Binder design against a DUF1492 domain-containing protein from Acidaminococcus

The target sequence is: MTAAEFLQRIYDLQSDIVCKEDEIRKIHEDMTHLKSVDTSKDRVDGGQPMDLSDKVANLLEVEAQLDAEWDELIKWREEARKLIAQLEPGLSKSVLLLRIVNHRSWKQIAAIVHKSDDYCRHLLPLAVGDFGYLLATRFPGFLDSVKFKQYSTK

The starting minibinder, of 63 residues, is: MSAEEIKRRRALERNRSNLRRIERAIARRAPRAKGRNGREIIRMFKQLRAVLKIIIRELEAQL

The site is helical. It offers hydrophobic target residues such as Val56, Leu59 and Leu60, acidic ones such as Glu63, Asp67 and Asp71, and the polar pair Arg25 and His28. The binder meets it with two helices and the loop between them. Every structure and binding outcome here comes from computation, not measurement.

Each step makes replacements in the binder and is compared with the baseline, the best design up to then.

Step 1. Q: What effect does lysine in place of Arg32 have on predicted affinity? A: None discernible, so the baseline stands. From the loop, lysine forms the same salt bridges as arginine with the target's Asp67 and Asp71. Either positive side chain seems to serve.

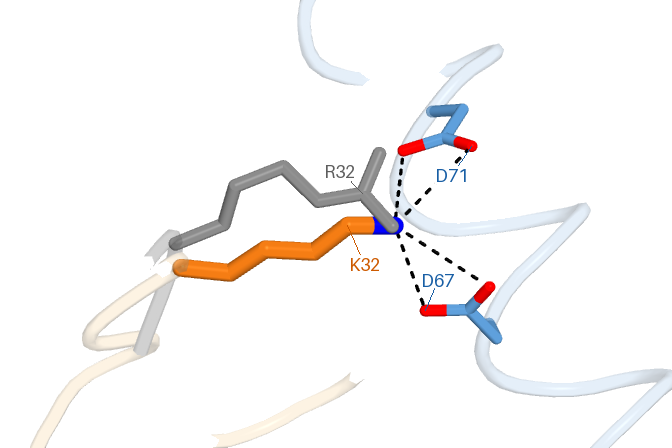
Lysine in place of Arg32 with the target's Asp67 and Asp71; in all close-ups the old side chain is gray, the new one orange and the target's residues blue. Here and below, any dashes link polar atoms that lie close in one sampled model; the description keeps to bonds found in a majority of the models.

Step 2. Q: With arginine in place of Asn18, would the binder be expected to lose grip? A: Yes, its predicted grip loosens, and the replacement is dropped. Asn18, in the first helix, rests against the target's Val56 and Leu60. The variant cannot be placed with confidence, but a charge plausibly suits that hydrophobic surface poorly.

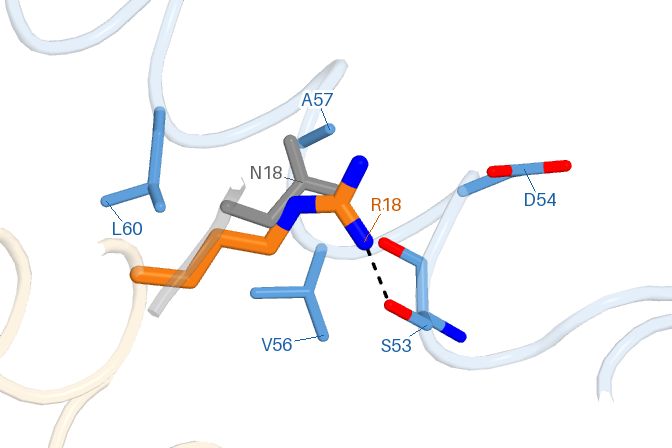
Arginine in place of Asn18, with the target's Val56, Ala57 and Leu60.

Step 3. Q: Does alanine in place of Phe45 gain or lose predicted affinity? A: It loses predicted affinity and is set aside. Phe45 extends from the second helix onto the target's Leu59 and Glu63. No reliable binding arrangement emerges with alanine, whose methyl group is probably too small to cover the same surface.

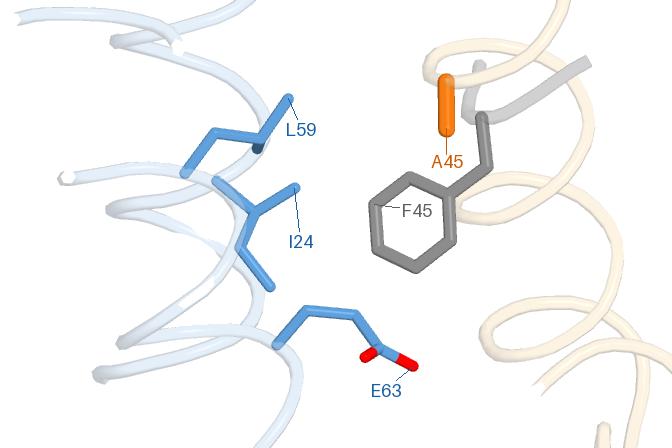
Alanine in place of Phe45, with the target's Ile24, Leu59 and Glu63.

Step 4. Q: How does modelled binding shift, if at all, with glutamine in place of Met44 and valine in place of Phe45? A: It shifts sharply downward, and neither is kept. These second-helix neighbors normally lie against the target, Met44 on Arg25 and His28, and Phe45 on Leu59 and Glu63. The variant's placement is uncertain. Both replacements reduce hydrophobic surface, but their shares of the loss cannot be separated.

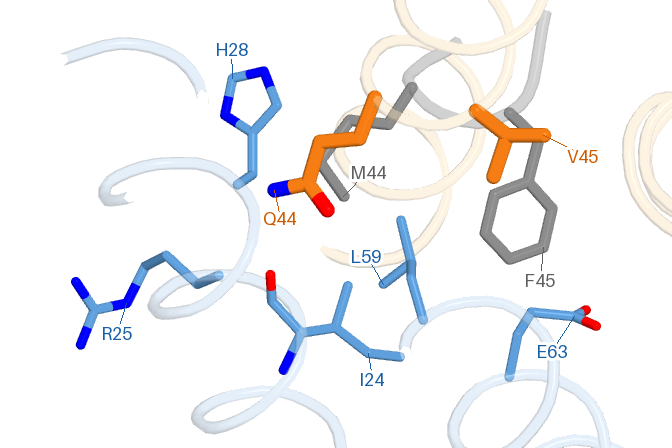
Glutamine in place of Met44 and valine in place of Phe45, with the target's Ile24, Arg25, His28, Leu59 and Glu63.

Step 5. Q: What is the effect on affinity of phenylalanine in place of Asn18? A: Predicted affinity increases greatly, making this the new baseline. The ring keeps asparagine's contacts with the target's Val56 and Leu60 and adds Ala57. Covering this hydrophobic patch apparently outweighs losses elsewhere, where the binder's Leu48 leaves the target's Met31 and the binder's Leu52 leaves the target's Val56.

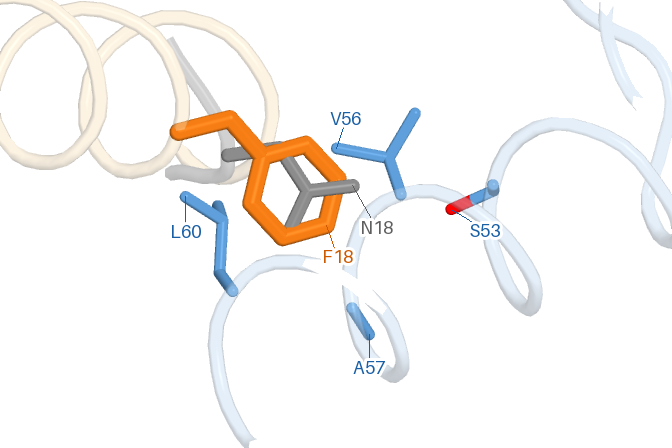
Phenylalanine in place of Asn18, with the target's Val56, Ala57 and Leu60.

Step 6. Q: Would glutamine in place of Ala11 loosen the binder's grip? A: No, the modelled grip stays about the same, and alanine remains. Ala11, in the first helix, has no consistent target contact, and glutamine only grazes the target's Gly46 and Gly47. The binder's Leu48 and Ile55 pick up the target's Val56 and Gln48 respectively, without evident benefit.

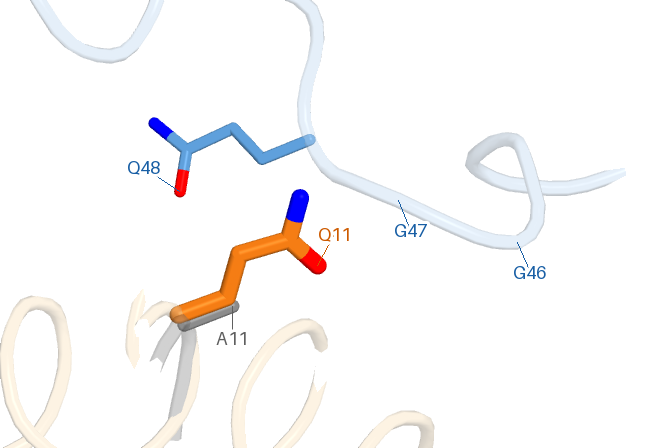
Glutamine in place of Ala11, with the target's Gly46, Gly47 and Gln48.

Step 7. Q: Is affinity gained or lost with valine in place of Arg21? A: Much predicted affinity is lost, so arginine stays. Arg21 lies along the target's Leu60 from the first helix. With valine, the binder has no dependable position on the target, leaving no contacts to explain the size of the loss.

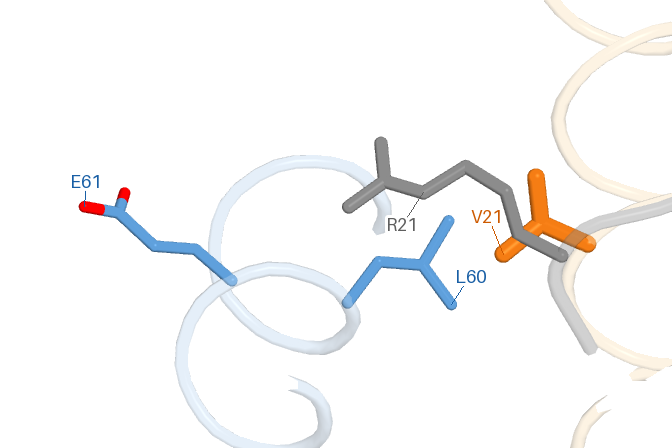
Valine in place of Arg21, with the target's Leu60 and Glu61.

Step 8. Q: Which way, if any, does binding move with lysine in place of Arg21 and leucine in place of Ala25? A: Far downward in the prediction, and both are discarded. A helical turn apart, Arg21 touches the target's Leu60 and Ala25 its Glu63. The new arrangement is unresolved. Leucine may crowd a space that fits alanine, but lysine could also be responsible.

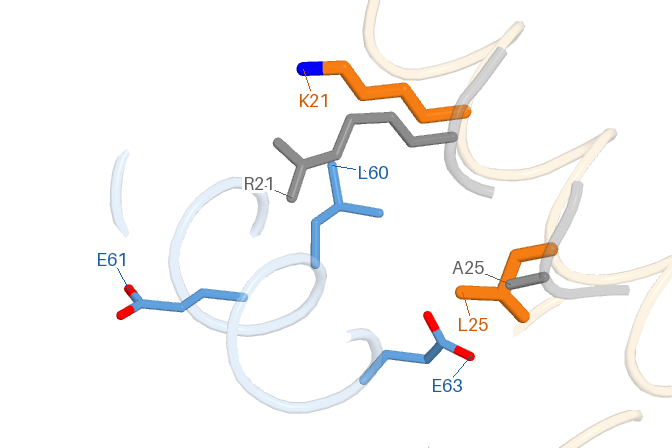
Lysine in place of Arg21 and leucine in place of Ala25, with the target's Leu60, Glu61 and Glu63.

Step 9. Q: How do glutamine in place of Lys7 and glutamate in place of Val51 affect affinity? A: Computed affinity decreases, and the baseline holds. In the first helix, Lys7's faint contact with the target's Gly46 disappears. In the second, Val51 has no regular partner in this baseline, whereas glutamate forms a salt bridge with the target's Lys35. The binder's Leu48 also regains the target's Met31. These contacts do not account for the decline.

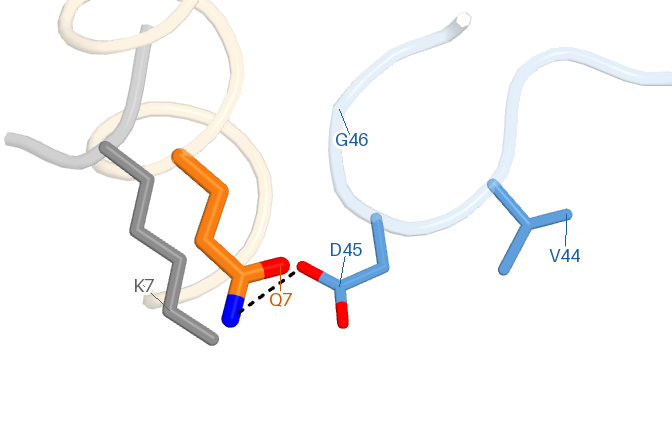
Glutamine in place of Lys7, with the target's Val44, Asp45 and Gly46.

Step 10. Q: If tyrosine stood in place of Met44, would the binder lose grip? A: Yes, its predicted grip loosens greatly, so methionine stays. Both side chains lie against the target's Arg25 and His28, so the partners alone offer no explanation. A broad, rigid ring may fit there less comfortably than an aliphatic chain.

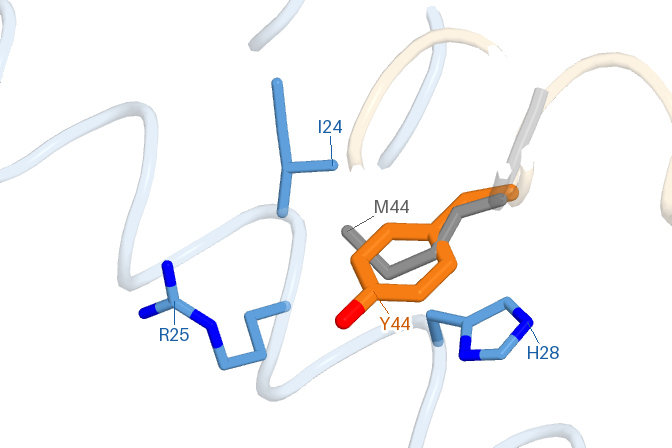
Tyrosine in place of Met44, with the target's Ile24, Arg25 and His28.

Step 11. Q: Does the binder gain or lose affinity with alanine in place of Arg28? A: It is predicted to lose a great deal, and the replacement is dropped. In this baseline, Arg28 of the first helix leans on the target's Asp67 and forms salt bridges with Asp67 and Asp71. Alanine can supply neither charge nor reach, which likely explains why no convincing complex emerges.

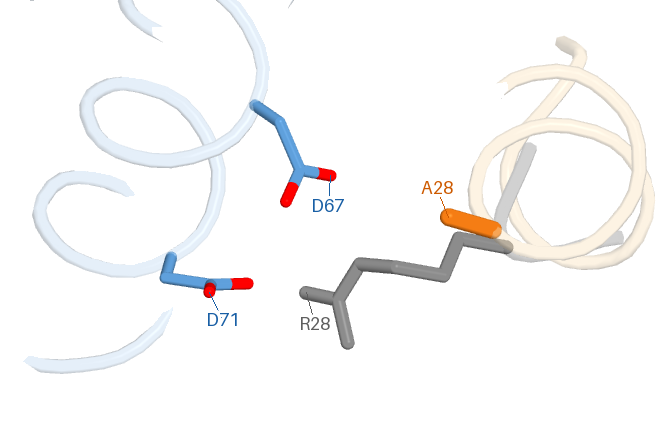
Alanine in place of Arg28, with the target's Asp67 and Asp71.

Step 12. Q: How does binding shift with isoleucine in place of Arg8 and tyrosine in place of Phe45? A: Predicted binding shifts upward, and both enter the baseline. Arg8, in the first helix, has no lasting contact, and isoleucine merely brushes the target's Gly46. Tyrosine keeps phenylalanine's current packing on the target's Ile24 and Glu63, adds Leu59, and hydrogen bonds to Glu63. The binder's Arg24 also gains a salt bridge to the target's Asp67, and its Arg32 meets the target's Ile74. A ring with a hydroxyl suits this mixed surface, though neither replacement can be credited alone.

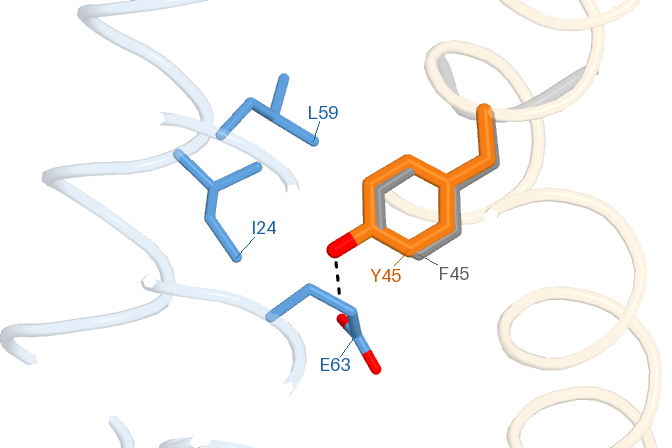
Tyrosine in place of Phe45, with the target's Ile24, Leu59 and Glu63.

Step 13. Q: What does isoleucine in place of Met44 do to affinity? A: It has no discernible predicted effect and is not adopted. Isoleucine covers the target's Arg25 and His28 as methionine does, suggesting that a medium aliphatic side chain suffices. The binder's Glu40 and Ile41 gain packing on the target's Arg25 and Ile24 respectively, while its Arg24 loses the bridge to the target's Asp67.

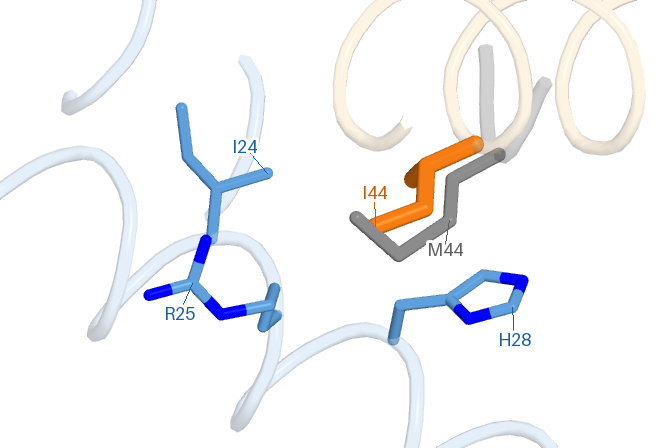
Isoleucine in place of Met44, with the target's Ile24, Arg25 and His28.

Step 14. Q: Would proline in place of Ala33 cost the binder grip? A: No, the modelled grip tightens, and proline joins the baseline. Neither residue keeps contact with the target, but proline restricts the backbone and may set the loop in a useful shape. The binder's Lys34 now lies on the target's Trp70 and Ile74, and its Asn37 on the target's Glu21. In exchange, the binder's Arg24 gives up the target's Asp67, and its Arg29 the target's Glu21 and Leu66.

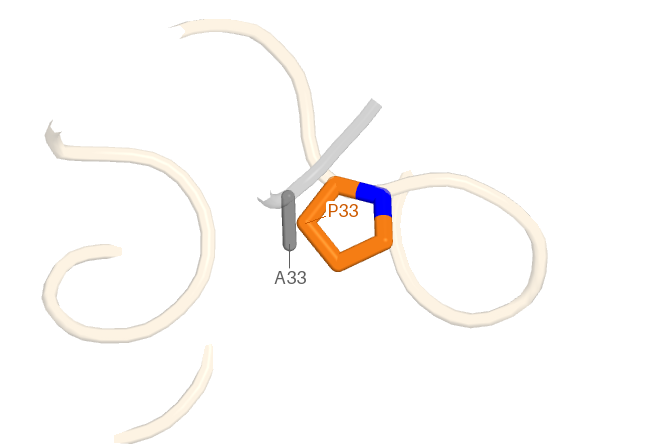
Proline in place of Ala33, with no target residue close enough to be drawn.

Step 15. Q: Do histidine in place of Ile41 and tyrosine in place of Leu48 gain or lose affinity? A: They lose heavily in the prediction and are discarded. From the second helix, Ile41 normally covers the target's Glu21 and Ile24, and Leu48 its Met31 and Leu59. The variant docks differently, with histidine on the target's Leu34 and tyrosine on its Val56. One or both rings may fit poorly where aliphatic side chains sit.

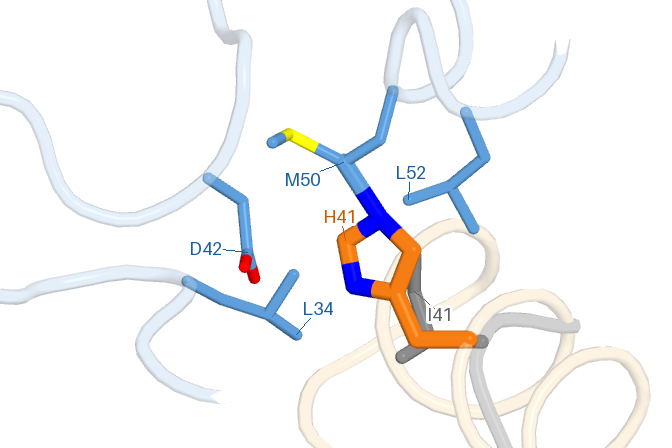
Histidine in place of Ile41, with the old binder laid onto the new pose and the target's Leu34, Asp42, Met50 and Leu52 drawn.

Step 16. Q: Does binding shift with phenylalanine in place of Arg24? A: Predicted binding doesn't noticeably shift, and arginine remains. Neither side chain holds a target contact from this first-helix position, so the ring presumably finds nothing to cover.

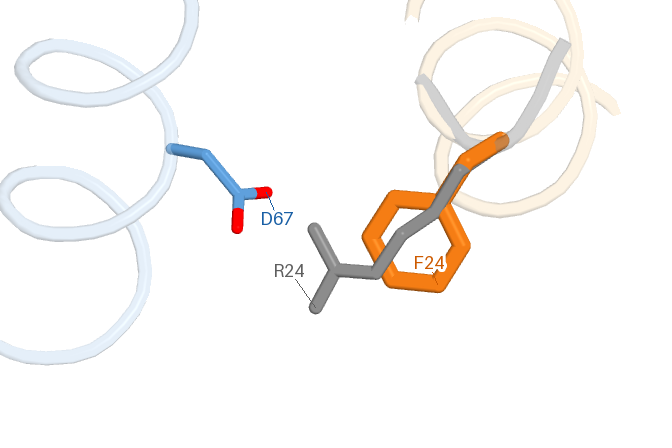
Phenylalanine in place of Arg24, with the target's Asp67.

Step 17. Q: What is the effect of asparagine in place of Lys34 and alanine in place of Gln47? A: Predicted affinity decreases, so neither is kept. Lysine's long chain spans the target's Trp70 and Ile74 from the loop, whereas the shorter asparagine only skims its Glu21 and Trp70. In the second helix, alanine forfeits glutamine's hydrogen bond to the target's His28. Either loss could contribute.

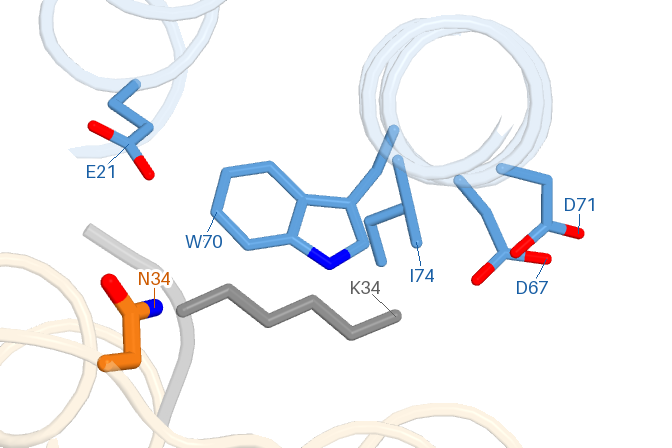
Asparagine in place of Lys34, with the target's Glu21, Trp70 and Ile74.

Step 18. Q: With leucine in place of Ile22 and methionine in place of Gly35, would the binder lose grip? A: Yes, the computed grip loosens greatly, and the baseline stands. Leucine keeps isoleucine's first-helix contact with the target's Leu60. In the loop, methionine settles on the target's Trp70, which glycine scarcely reaches. The binder shifts: its Arg32 bridges to the target's Asp67 and Asp71, but its Lys34 leaves the target's Trp70 and Ile74. Methionine may displace lysine, though leucine's part is unknown.

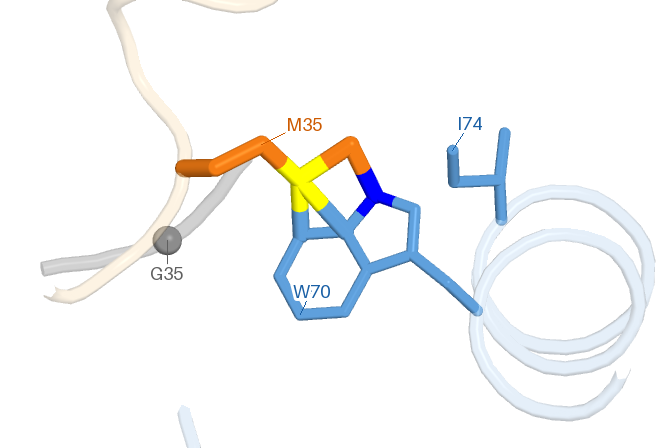
Methionine in place of Gly35, with the target's Trp70 and Ile74.

Step 19. Q: Does asparagine in place of Arg21 gain or lose affinity? A: Neither; predicted affinity is roughly conserved, and arginine stays. Asparagine still touches the target's Leu60 but lacks arginine's hydrogen bond to that residue's backbone. That bond and the positive charge thus seem dispensable here. The contacts do not reveal why valine fares so differently on an earlier baseline.

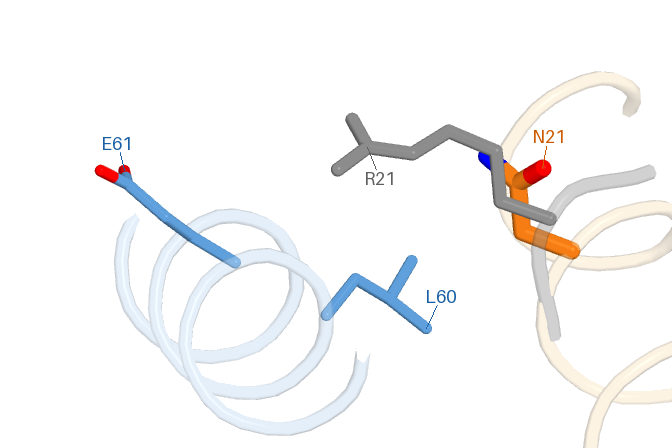
Asparagine in place of Arg21, with the target's Leu60 and Glu61.

The best design comes from step 14. It carries Ile8, Phe18, Pro33 and Tyr45, and is predicted, with a confidently modelled interface, to bind far better than the start.

Its sequence is: MSAEEIKIRRALERNRSFLRRIERAIARRAPRPKGRNGREIIRMYKQLRAVLKIIIRELEAQL

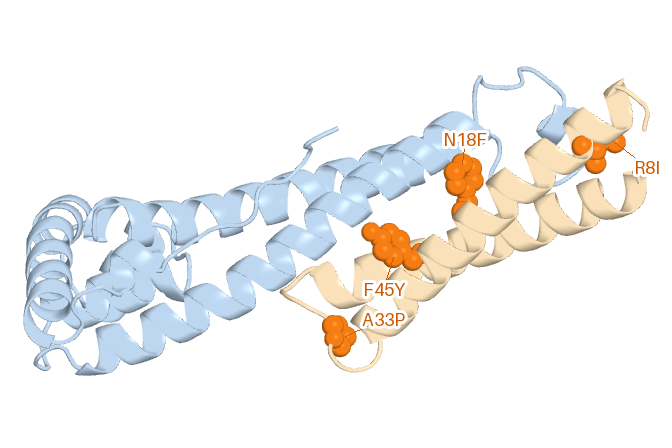
The whole final complex, with the target pale blue, the binder pale orange and side chains that differ from the start as orange spheres.

What does this target want? The predictions favor an aromatic ring at binder position 18, over the target's Val56, Ala57 and Leu60, and another at 45, over its Ile24, Leu59 and Glu63, where tyrosine can also hydrogen bond. They favor arginine at binder position 28, facing the target's Asp67 and Asp71, methionine or isoleucine at 44, against its Arg25 and His28, and proline at loop position 33. Binder position 21 accepts arginine or asparagine beside the target's Leu60.

Evidence from paired replacements is less direct, but supports keeping the binder's Ile41 and Leu48 aliphatic, Ala25 and Gly35 small, Lys34 long, and Gln47 able to hydrogen bond. The predictions argue against arginine at binder position 18, valine at 21, alanine at 28, tyrosine at 44 and small side chains at 45.